Editing a helical minibinder against 7-cyano-7-deazaguanine synthase

The starting design was a 77-residue minibinder with four helices, the last of which lay against its target, 7-cyano-7-deazaguanine synthase from Hahella chejuensis. Nothing was measured in a lab: every structure was predicted, and each effect was judged from the modelled interface.

Target sequence: MNQSDTSLIPNRAVAIFSGGMDSFTLLNELVQEGKEVFALSFNYGQRHSKELECARQVCESLNIAHKIIDITAINSLLAGSSLTDDIQVPEGHYEEENMKSTVVPNRNMILLSLAIGYAVSLKAEAVYYGAHGGDHAIYPDCRPAFVEIMSEASKLANYEPVEVRAPYLYETKIEILRRGLALGLDYGQTWTCYNGREKACGKCGSCVERLEAFDKNDATDPLAYESVCTG

Starting binder: MTEEERKFERFLENLKEAIMKAGFTEEEAEEIVDYLSAMEGYFSVFKANYGEDALDNPEAYKEYFIFIIESLYYSSI

Computed backbone of the complex, before any changes:
């Protein structure tokens, strides 16, 4: 009667939650779907703590189990990477022909591997992360083929198959935000700016895309900005 | 084609060149530029930070591309 396939707890999932707008939308959509969500955030020595503080506050307000895991010890393996804000790109680095490997590190494979281990310990059926269609052009660890292979590796590596899922793989940031606005989500609870100042800078790639997403949804971003550049 | 549209096309061409010089293939660079071109804010921010006289300055594009990619990847999880 009771089979080994019942050893995974149905609808239990780990969600990688950075405190940014895409993972915030994902976390809330999983909760709305009735998932038992365990949020996992990482301190990898990022430039500032604003996203992690947003993540902590969101999980507290939603009564979601949340772990923040310190993985700063791995930074010595990632020397010359832009993974942390304490690592300056080496002088002359951006002038070299092969700098793309420096500015696009293998971060998500590392984070997913840790999340899979956590999911196994929880008997969760899946790990979720917020990679989206816009990331494909630039980041190999956000592409559909990567997600598929990572999920297959997870299923093969464990007695109980844990899936890797990225629901937004074929969606734009505009579409993801539209989903969250339809749910009435308050994006003032999120932070996406590369800089950790009092206001979002309005100039980094994250700010540009966030502001564009709000504009295309005819909505106003609740964050304060140092500058807003519109055409 | 308006002057602003001509400047935008020039921005995209010069951005593609900078991406290729960074070690990306032409196909990769074209895909990245296609993605970025769908966002109106990238050109506006470039002009605001570097000025119109930087439209033909290769160093401005290199710096801008690196900043964009680093900031997007930082927040991509």
């Amino acid at each position: 009667m009771n089979q080994s396939d019942t050893s995974l707890i149905p609808n239990r999932a780990v969600a990688i939650f950075s405190g940014g707008m895409d993972s915030f939308t994902l976390l809330n959509e999983l909760v709305q779907e009735g998932k038992e969500v365990f949020a996992l955030s990482f301190n990898y020595g990022q430039r500032h703590s604003k996203e992690l503080e947003c993540a902590r506050q969101v999980c507290e307000s939603l009564n979601i189990a949340h772990k923040i895991i310190d993985i700063t010890a791995i930074n010595s393996l990632l020397a010359g990477s832009s993974l942390t804000d304490d690592i300056q790109v080496p002088e002359g680095h951006y002038e070299e022909e092969n700098m793309k490997s420096t500015v696009v590190p293998n971060r998500n494979m590392i984070l997913l591997s840790l999340a899979i281990g956590y999911a196994v310990s929880l008997k969760a059926e899946a790990v979720y992360y917020g990679a989206h269609g816009g990331d494909h052009a630039i980041y190999p660890d956000c592409r559909p083929a990567f997600v598929e292979i990572m999920s297959e590796a997870s299923k093969l590596a464990n007695y109980e198959p844990v899936e890797v899922r990225a629901p937004y793989l074929y969606e734009t940031k505009i579409e993801i935000l539209r989903r969250g606005l339809a749910l009435g989500l308050d994006y003032g609870q999120t932070w996406t700016c590369y800089n950790g100042r009092e206001k979002a800078c309005g100039k980094c790639g994250s700010c540009v895309e966030r502001l564009e997403a709000f504009d295309k949804n005819d909505a106003t971003d609740p964050l304060a900005y140092e500058s807003v550049c519109t055409g | 084609m308006t002057e602003e549209e001509r400047k935008f096309e020039r921005f995209l061409e010069n951005l593609k060149e900078a991406i290729m010089k960074a070690g990306f293939t032409e196909e990769e660079a074209e895909e990245i530029v296609d993605y970025l071109s769908a966002m109106e804010g990238y050109f506006s921010v470039f002009k605001a930070n570097y000025g119109e006289d930087a439209l033909d300055n290769p160093e401005a594009y290199k710096e801008y591309f690196i900043f964009i990619i680093e900031s997007l990847y930082y927040s991509s999880i």

On that last helix, binder Ile69 met target Val103, Ile138 and Tyr139, while binder Phe67, Ser71 and Leu72 lined target residues 203 to 209. Binder Tyr73 and the tail reached target Arg107. From the middle helices, binder Tyr35 and Tyr42 hydrogen bonded to target Glu209. Each variant was built on and compared with the best design so far, called the reference.

The first variant, K62A with I69M, probably reduced predicted binding. Binder Lys62 had formed a salt bridge with target Glu95 and a hydrogen bond to the backbone of target Tyr94, and alanine kept neither. Binder Met69 stayed against target Val103 and Ile138. Either edit could have been responsible.

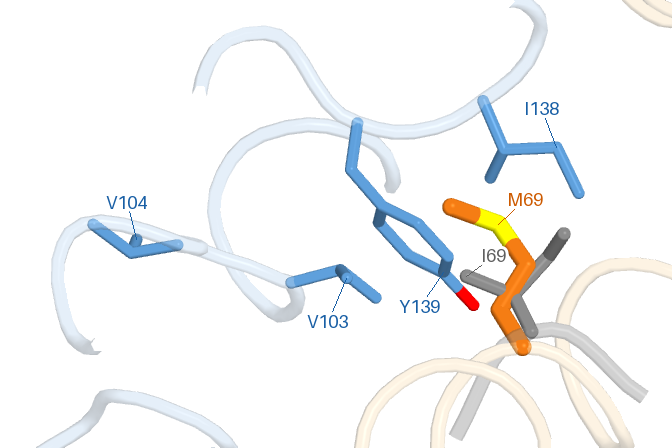
I69M beside target Val103, Ile138 and Tyr139, with the old side chain gray, the new one orange and target residues blue. Here and below, any dashes link polar atoms that lie close in one sampled model; the description keeps to bonds found in a majority of the models.

I68K reduced predicted binding sharply. Binder Ile68 had only grazed target Gly205, and the variant could not be placed reliably on the target. Perhaps a charged side chain disrupted a snug, nonpolar spot that helped seat the helix.

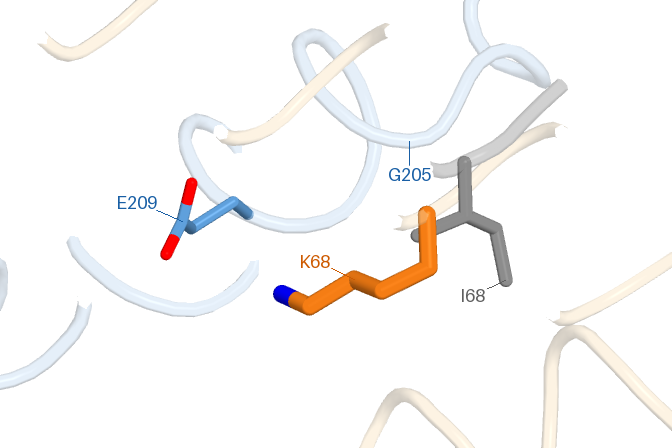
I68K near target Gly205 and Glu209.

With E31L and I77E, predicted binding was unchanged. Binder position 31 remained at the fringe. Binder Glu77 traded isoleucine's packing against target Ile16 and Leu111 for a salt bridge to target Arg107 and a hydrogen bond to target Tyr44, so polar gains may have offset hydrophobic losses.

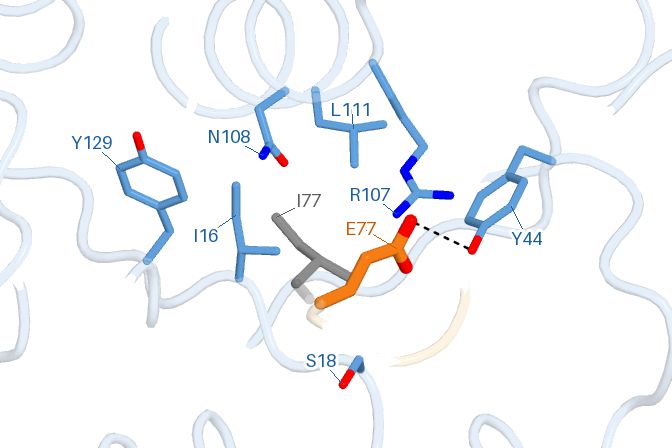
I77E among target Ile16, Tyr44, Arg107 and Leu111.

Pairing E70Q with L72Y reduced predicted binding. Binder Gln70 lost glutamate's contacts with target Tyr94 and Tyr194, while binder Tyr72 added hydrogen bonds to target His132 and Asp135. Burying polar groups means stripping away their water, a cost the new bonds may not have repaid.

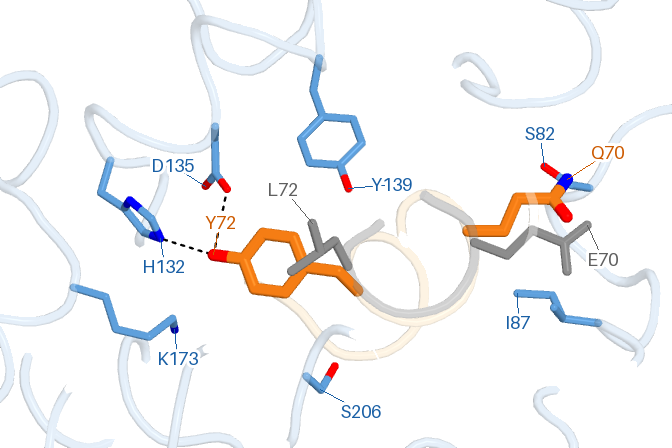
L72Y and E70Q with target Ser82, Ile87, His132 and Asp135.

F24Y and S44Q left predicted binding about level. The new hydroxyl on binder Tyr24 reached the backbone of target Ile138, but binder Gln44 gave up serine's hydrogen bond to target Gly231, possibly an even exchange.

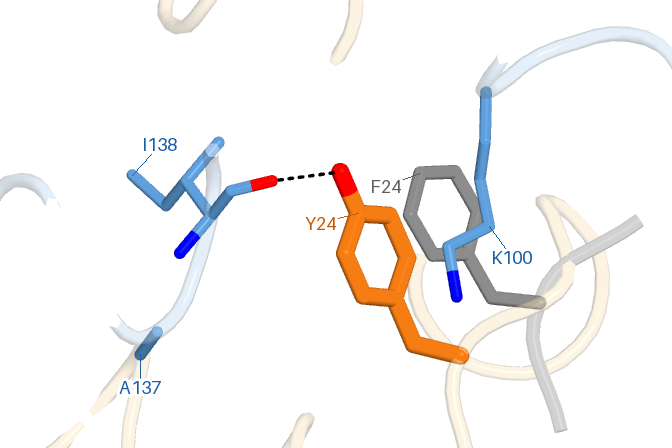
F24Y beside target Lys100, Ala137 and Ile138.

Combining I69M with E70L made no real difference to predicted binding. Binder Met69 stayed against target Ile138. Binder Leu70 could not hydrogen bond to target Tyr94 as glutamate had, but found nonpolar partners in target Ile87 and Val89, suggesting this spot accepts either chemistry.

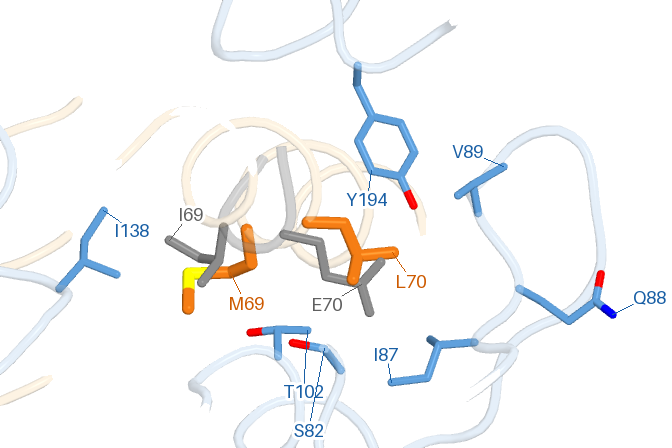
E70L and I69M with target Ile87, Val89, Ile138 and Tyr194.

After K21H and I66W, predicted binding was probably reduced. Binder His21 settled against target Tyr94 and Glu95, and binder Trp66 spread beyond isoleucine's partners to reach target Ile87, Val89 and Val103. The broader contact does not explain the result.

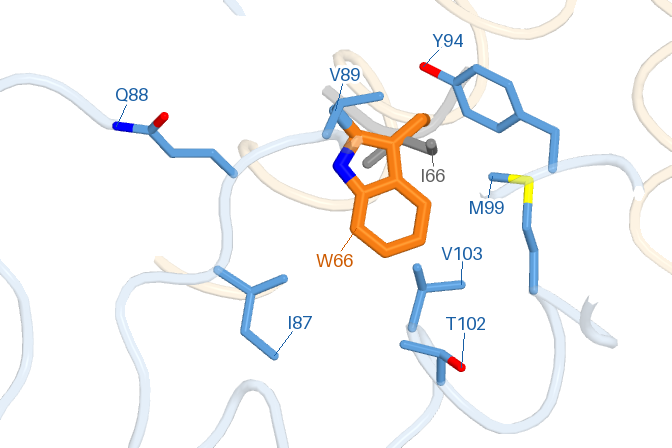
I66W among target Ile87, Val89, Tyr94 and Met99.

I66E plus F67Y probably reduced predicted binding. Binder Glu66 lost contact with target Tyr94 and put a charge beside the target's nonpolar Met99. Binder Tyr67 gained a hydrogen bond to target Asn195 but left target Tyr194. Both edits added polarity where hydrophobic packing may have served better.

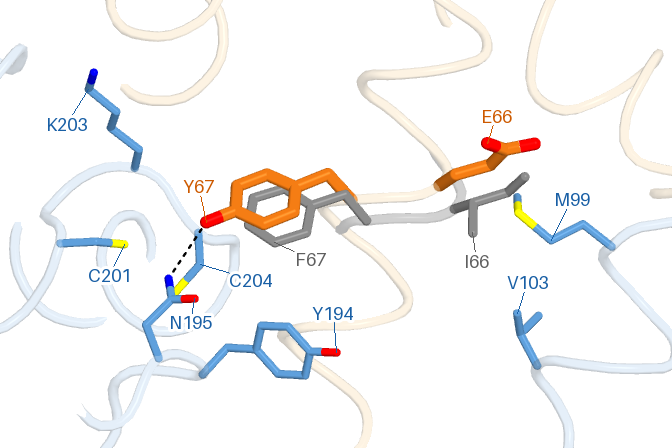
F67Y and I66E with target Met99, Tyr194, Asn195 and Lys203.

M39I together with I69M improved predicted binding, and this variant became the reference. Binder Ile39 still lay against target Glu209 and Glu212, and binder Met69 against target Val103, Ile138 and Tyr139. With the partners unchanged, a better fit of shapes is only a guess. Earlier variants containing I69M had brought no gain, which hints at M39I or the combination.

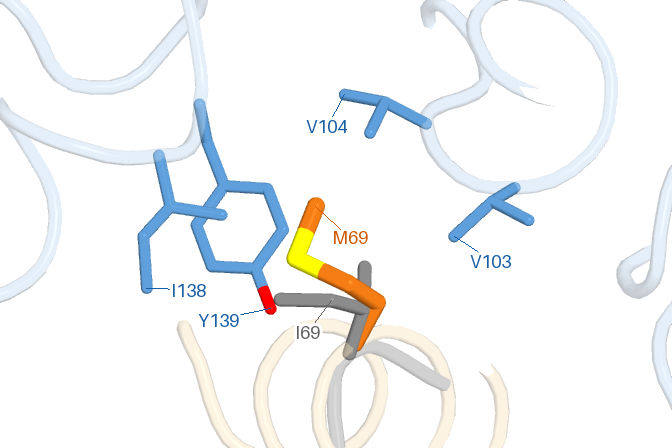
I69M against target Val103, Val104, Ile138 and Tyr139.

With E70L and Y74E, predicted binding held steady. Binder Leu70 again exchanged a hydrogen bond for nonpolar contact. Binder Glu74 lost the ring's packing against target Gln46 and His48 but hydrogen bonded to target Tyr44. Both positions still touched target Tyr194, which may have cushioned the change.

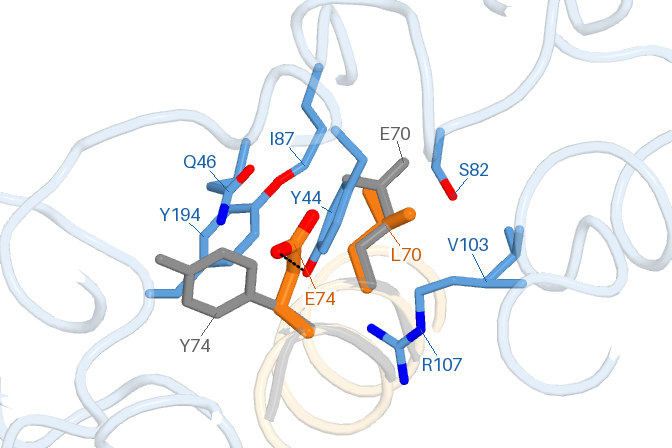
Y74E and E70L with target Tyr44, Gln46, Ile87 and Tyr194.

A22N left predicted binding unchanged. The binder residue's hydrogen bond shifted from target Lys100 to target Met99. These bonds joined backbone to backbone, which may be why the side chain mattered little.

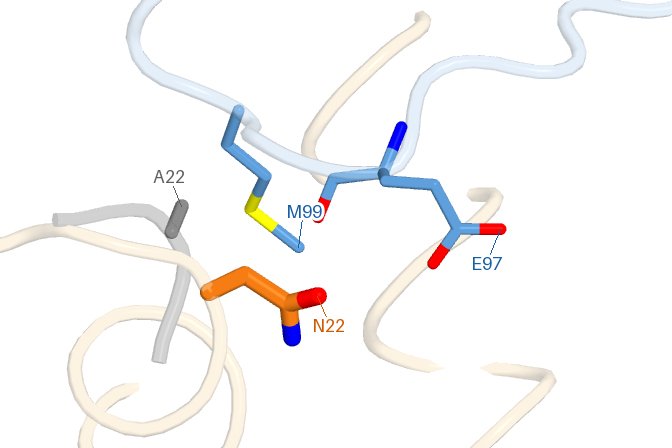
A22N near target Glu97 and Met99.

Y73I had no clear effect on predicted binding. Binder Tyr73 had hydrogen bonded to target Asp141 and the backbones of target Pro105 and Arg107. Isoleucine lost those bonds but kept some packing and a backbone bond to target Tyr139. The tyrosine's network was apparently worth less than it looked.

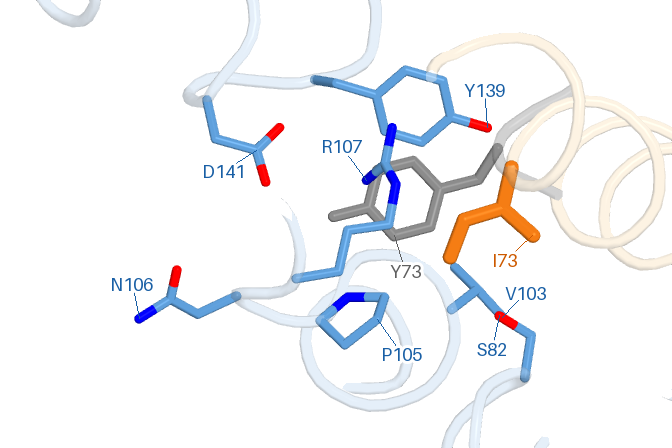
Y73I among target Pro105, Arg107, Tyr139 and Asp141.

V45I and M69I together reduced predicted binding. Binder Ile45 lost valine's contact with target Cys229, and the restored binder Ile69 kept its backbone bond to target Tyr139 without packing against it. This fits a useful role for methionine, though the bulkier residue at 45 could also have been responsible.

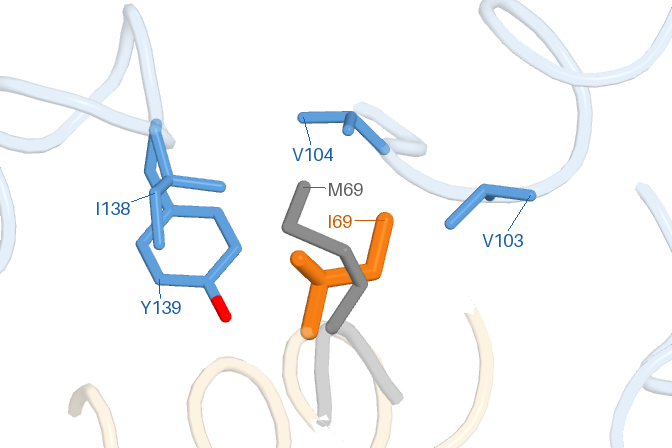
M69I beside target Val103, Ile138 and Tyr139.

With N49M and A60L, predicted binding improved slightly, and both edits entered the reference. Binder Asn49 had only brushed target Lys203, whereas methionine packed against it, plausibly along the lysine's hydrocarbon stem. Binder position 60 had no lasting target contact before or after, although an indirect contribution remains possible.

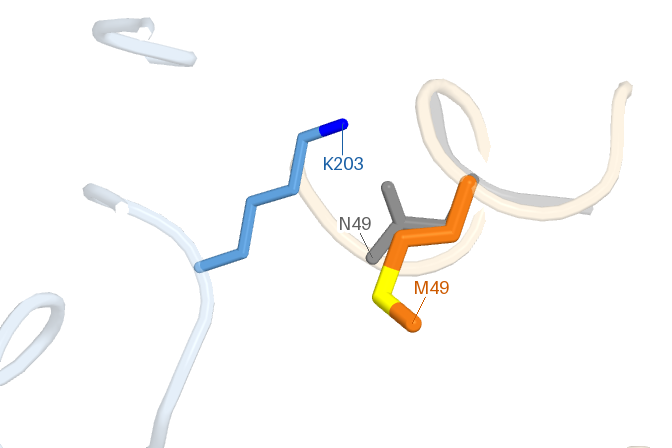
N49M next to target Lys203.

D34E with K62A left predicted binding where it was. Binder position 34 stayed off the interface, and binder Ala62 lost lysine's hydrogen bond but rested against target Tyr94 and Glu95. The lysine seemed dispensable here, a reason for caution in blaming it for the first variant.

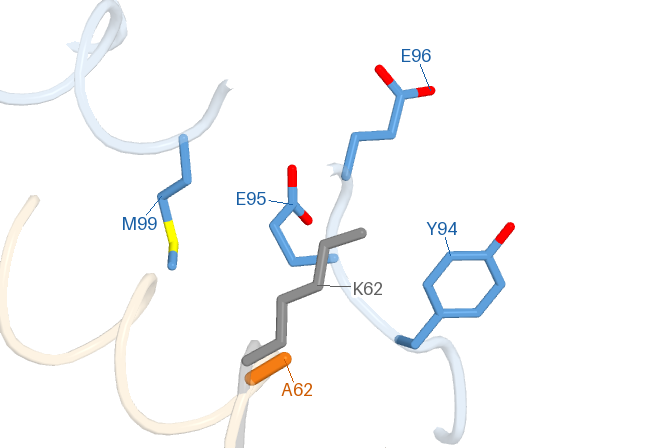
K62A near target Tyr94, Glu95 and Met99.

Y73G improved predicted binding and was carried into the reference. Binder Gly73 had no side chain, yet kept the backbone hydrogen bonds to target Arg107 and Tyr139. Binder Ser76 now met target Tyr139, and binder Ile77 met target Asn108. Since isoleucine at 73 had changed little, glycine's small size or flexibility may have let the tail settle.

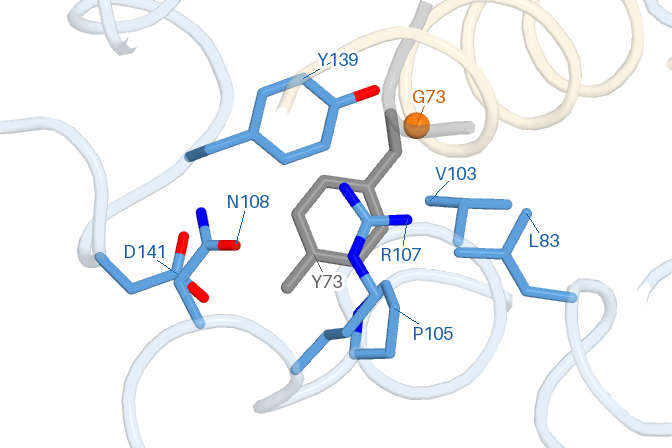
Y73G among target Arg107, Asn108, Tyr139 and Asp141.

The edits Y42L and E63S reduced predicted binding. Binder Leu42 kept contact with target Val208 but lost target Gly205 and the hydrogen bond to target Glu209. Binder Ser63 gained contacts with target Pro90 and Gly92. Losing the tyrosine seems the likelier cause, though it was not tested alone.

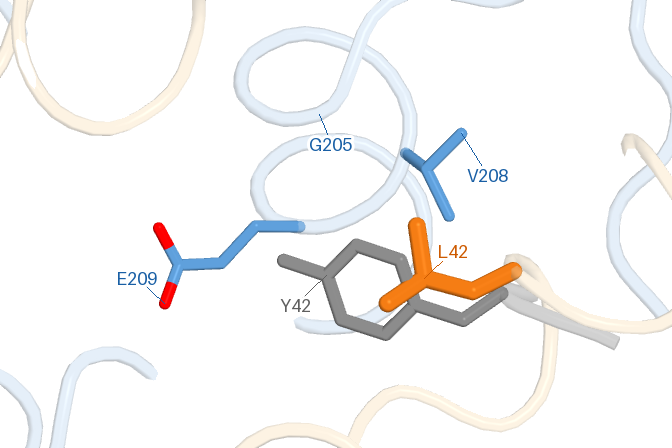
Y42L beside target Gly205, Val208 and Glu209.

For L60H with I68T, predicted binding was essentially unchanged. Binder His60 stayed clear of the target, and binder Thr68 grazed target Gly205 as isoleucine had. Tolerance of a small polar residue suggests that lysine's length or charge caused the earlier drop.

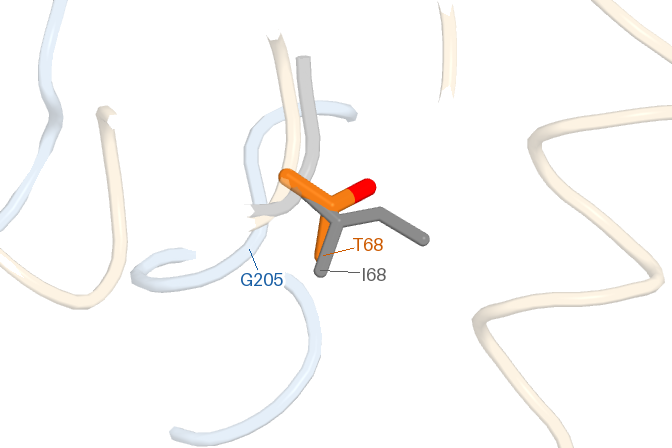
I68T near target Gly205.

E31M and Y74H kept predicted binding about the same. Binder Met31 made fuller contact with target Ala137. Binder His74 lost target His48 but stayed against target Gln46 and Tyr194 and hydrogen bonded to target Glu51, so one polar ring seemed able to replace another.

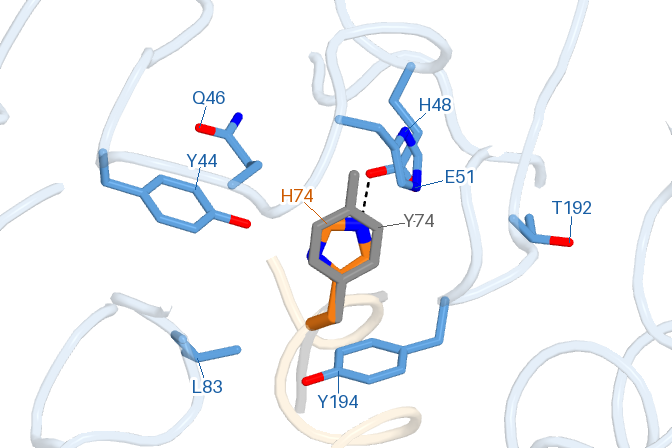
Y74H among target Gln46, His48, Glu51 and Tyr194.

The best design carried M39I, N49M, A60L, I69M and Y73G. Its predicted binding was greatly improved over the start, with moderate confidence in the modelled interface.

Final binder: MTEEERKFERFLENLKEAIMKAGFTEEEAEEIVDYLSAIEGYFSVFKAMYGEDALDNPELYKEYFIFIMESLGYSSI

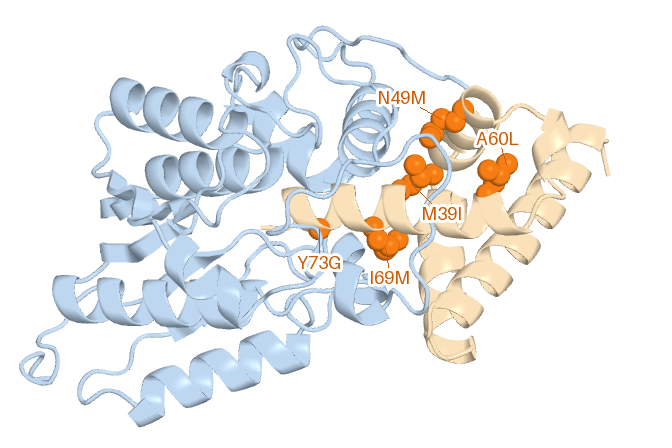
The final complex, with the target pale blue, the binder pale orange and side chains that differ from the start as orange spheres.

Against this target, the predictions favor an interface carried by the binder's last helix, with hydrophobic side chains at 66, 67, 69 and 72 and glycine at 73, where the backbone bonds to target Arg107 and Tyr139. They favor keeping binder Tyr42 against target Glu209, with binder Ile39 nearby and perhaps binder Met49 on target Lys203. Apart from the glycine, these preferences rest on paired edits. Binder positions 70, 74 and 77 accept varied chemistry.

The clearest thing to avoid is lysine at binder position 68. Paired edits also argue against tyrosine at 72 and leucine at 42 and, less firmly, against tryptophan or glutamate at 66 and tyrosine at 67. Along the last helix, the predictions favor a comfortable fit over added bulk or extra hydrogen bonds.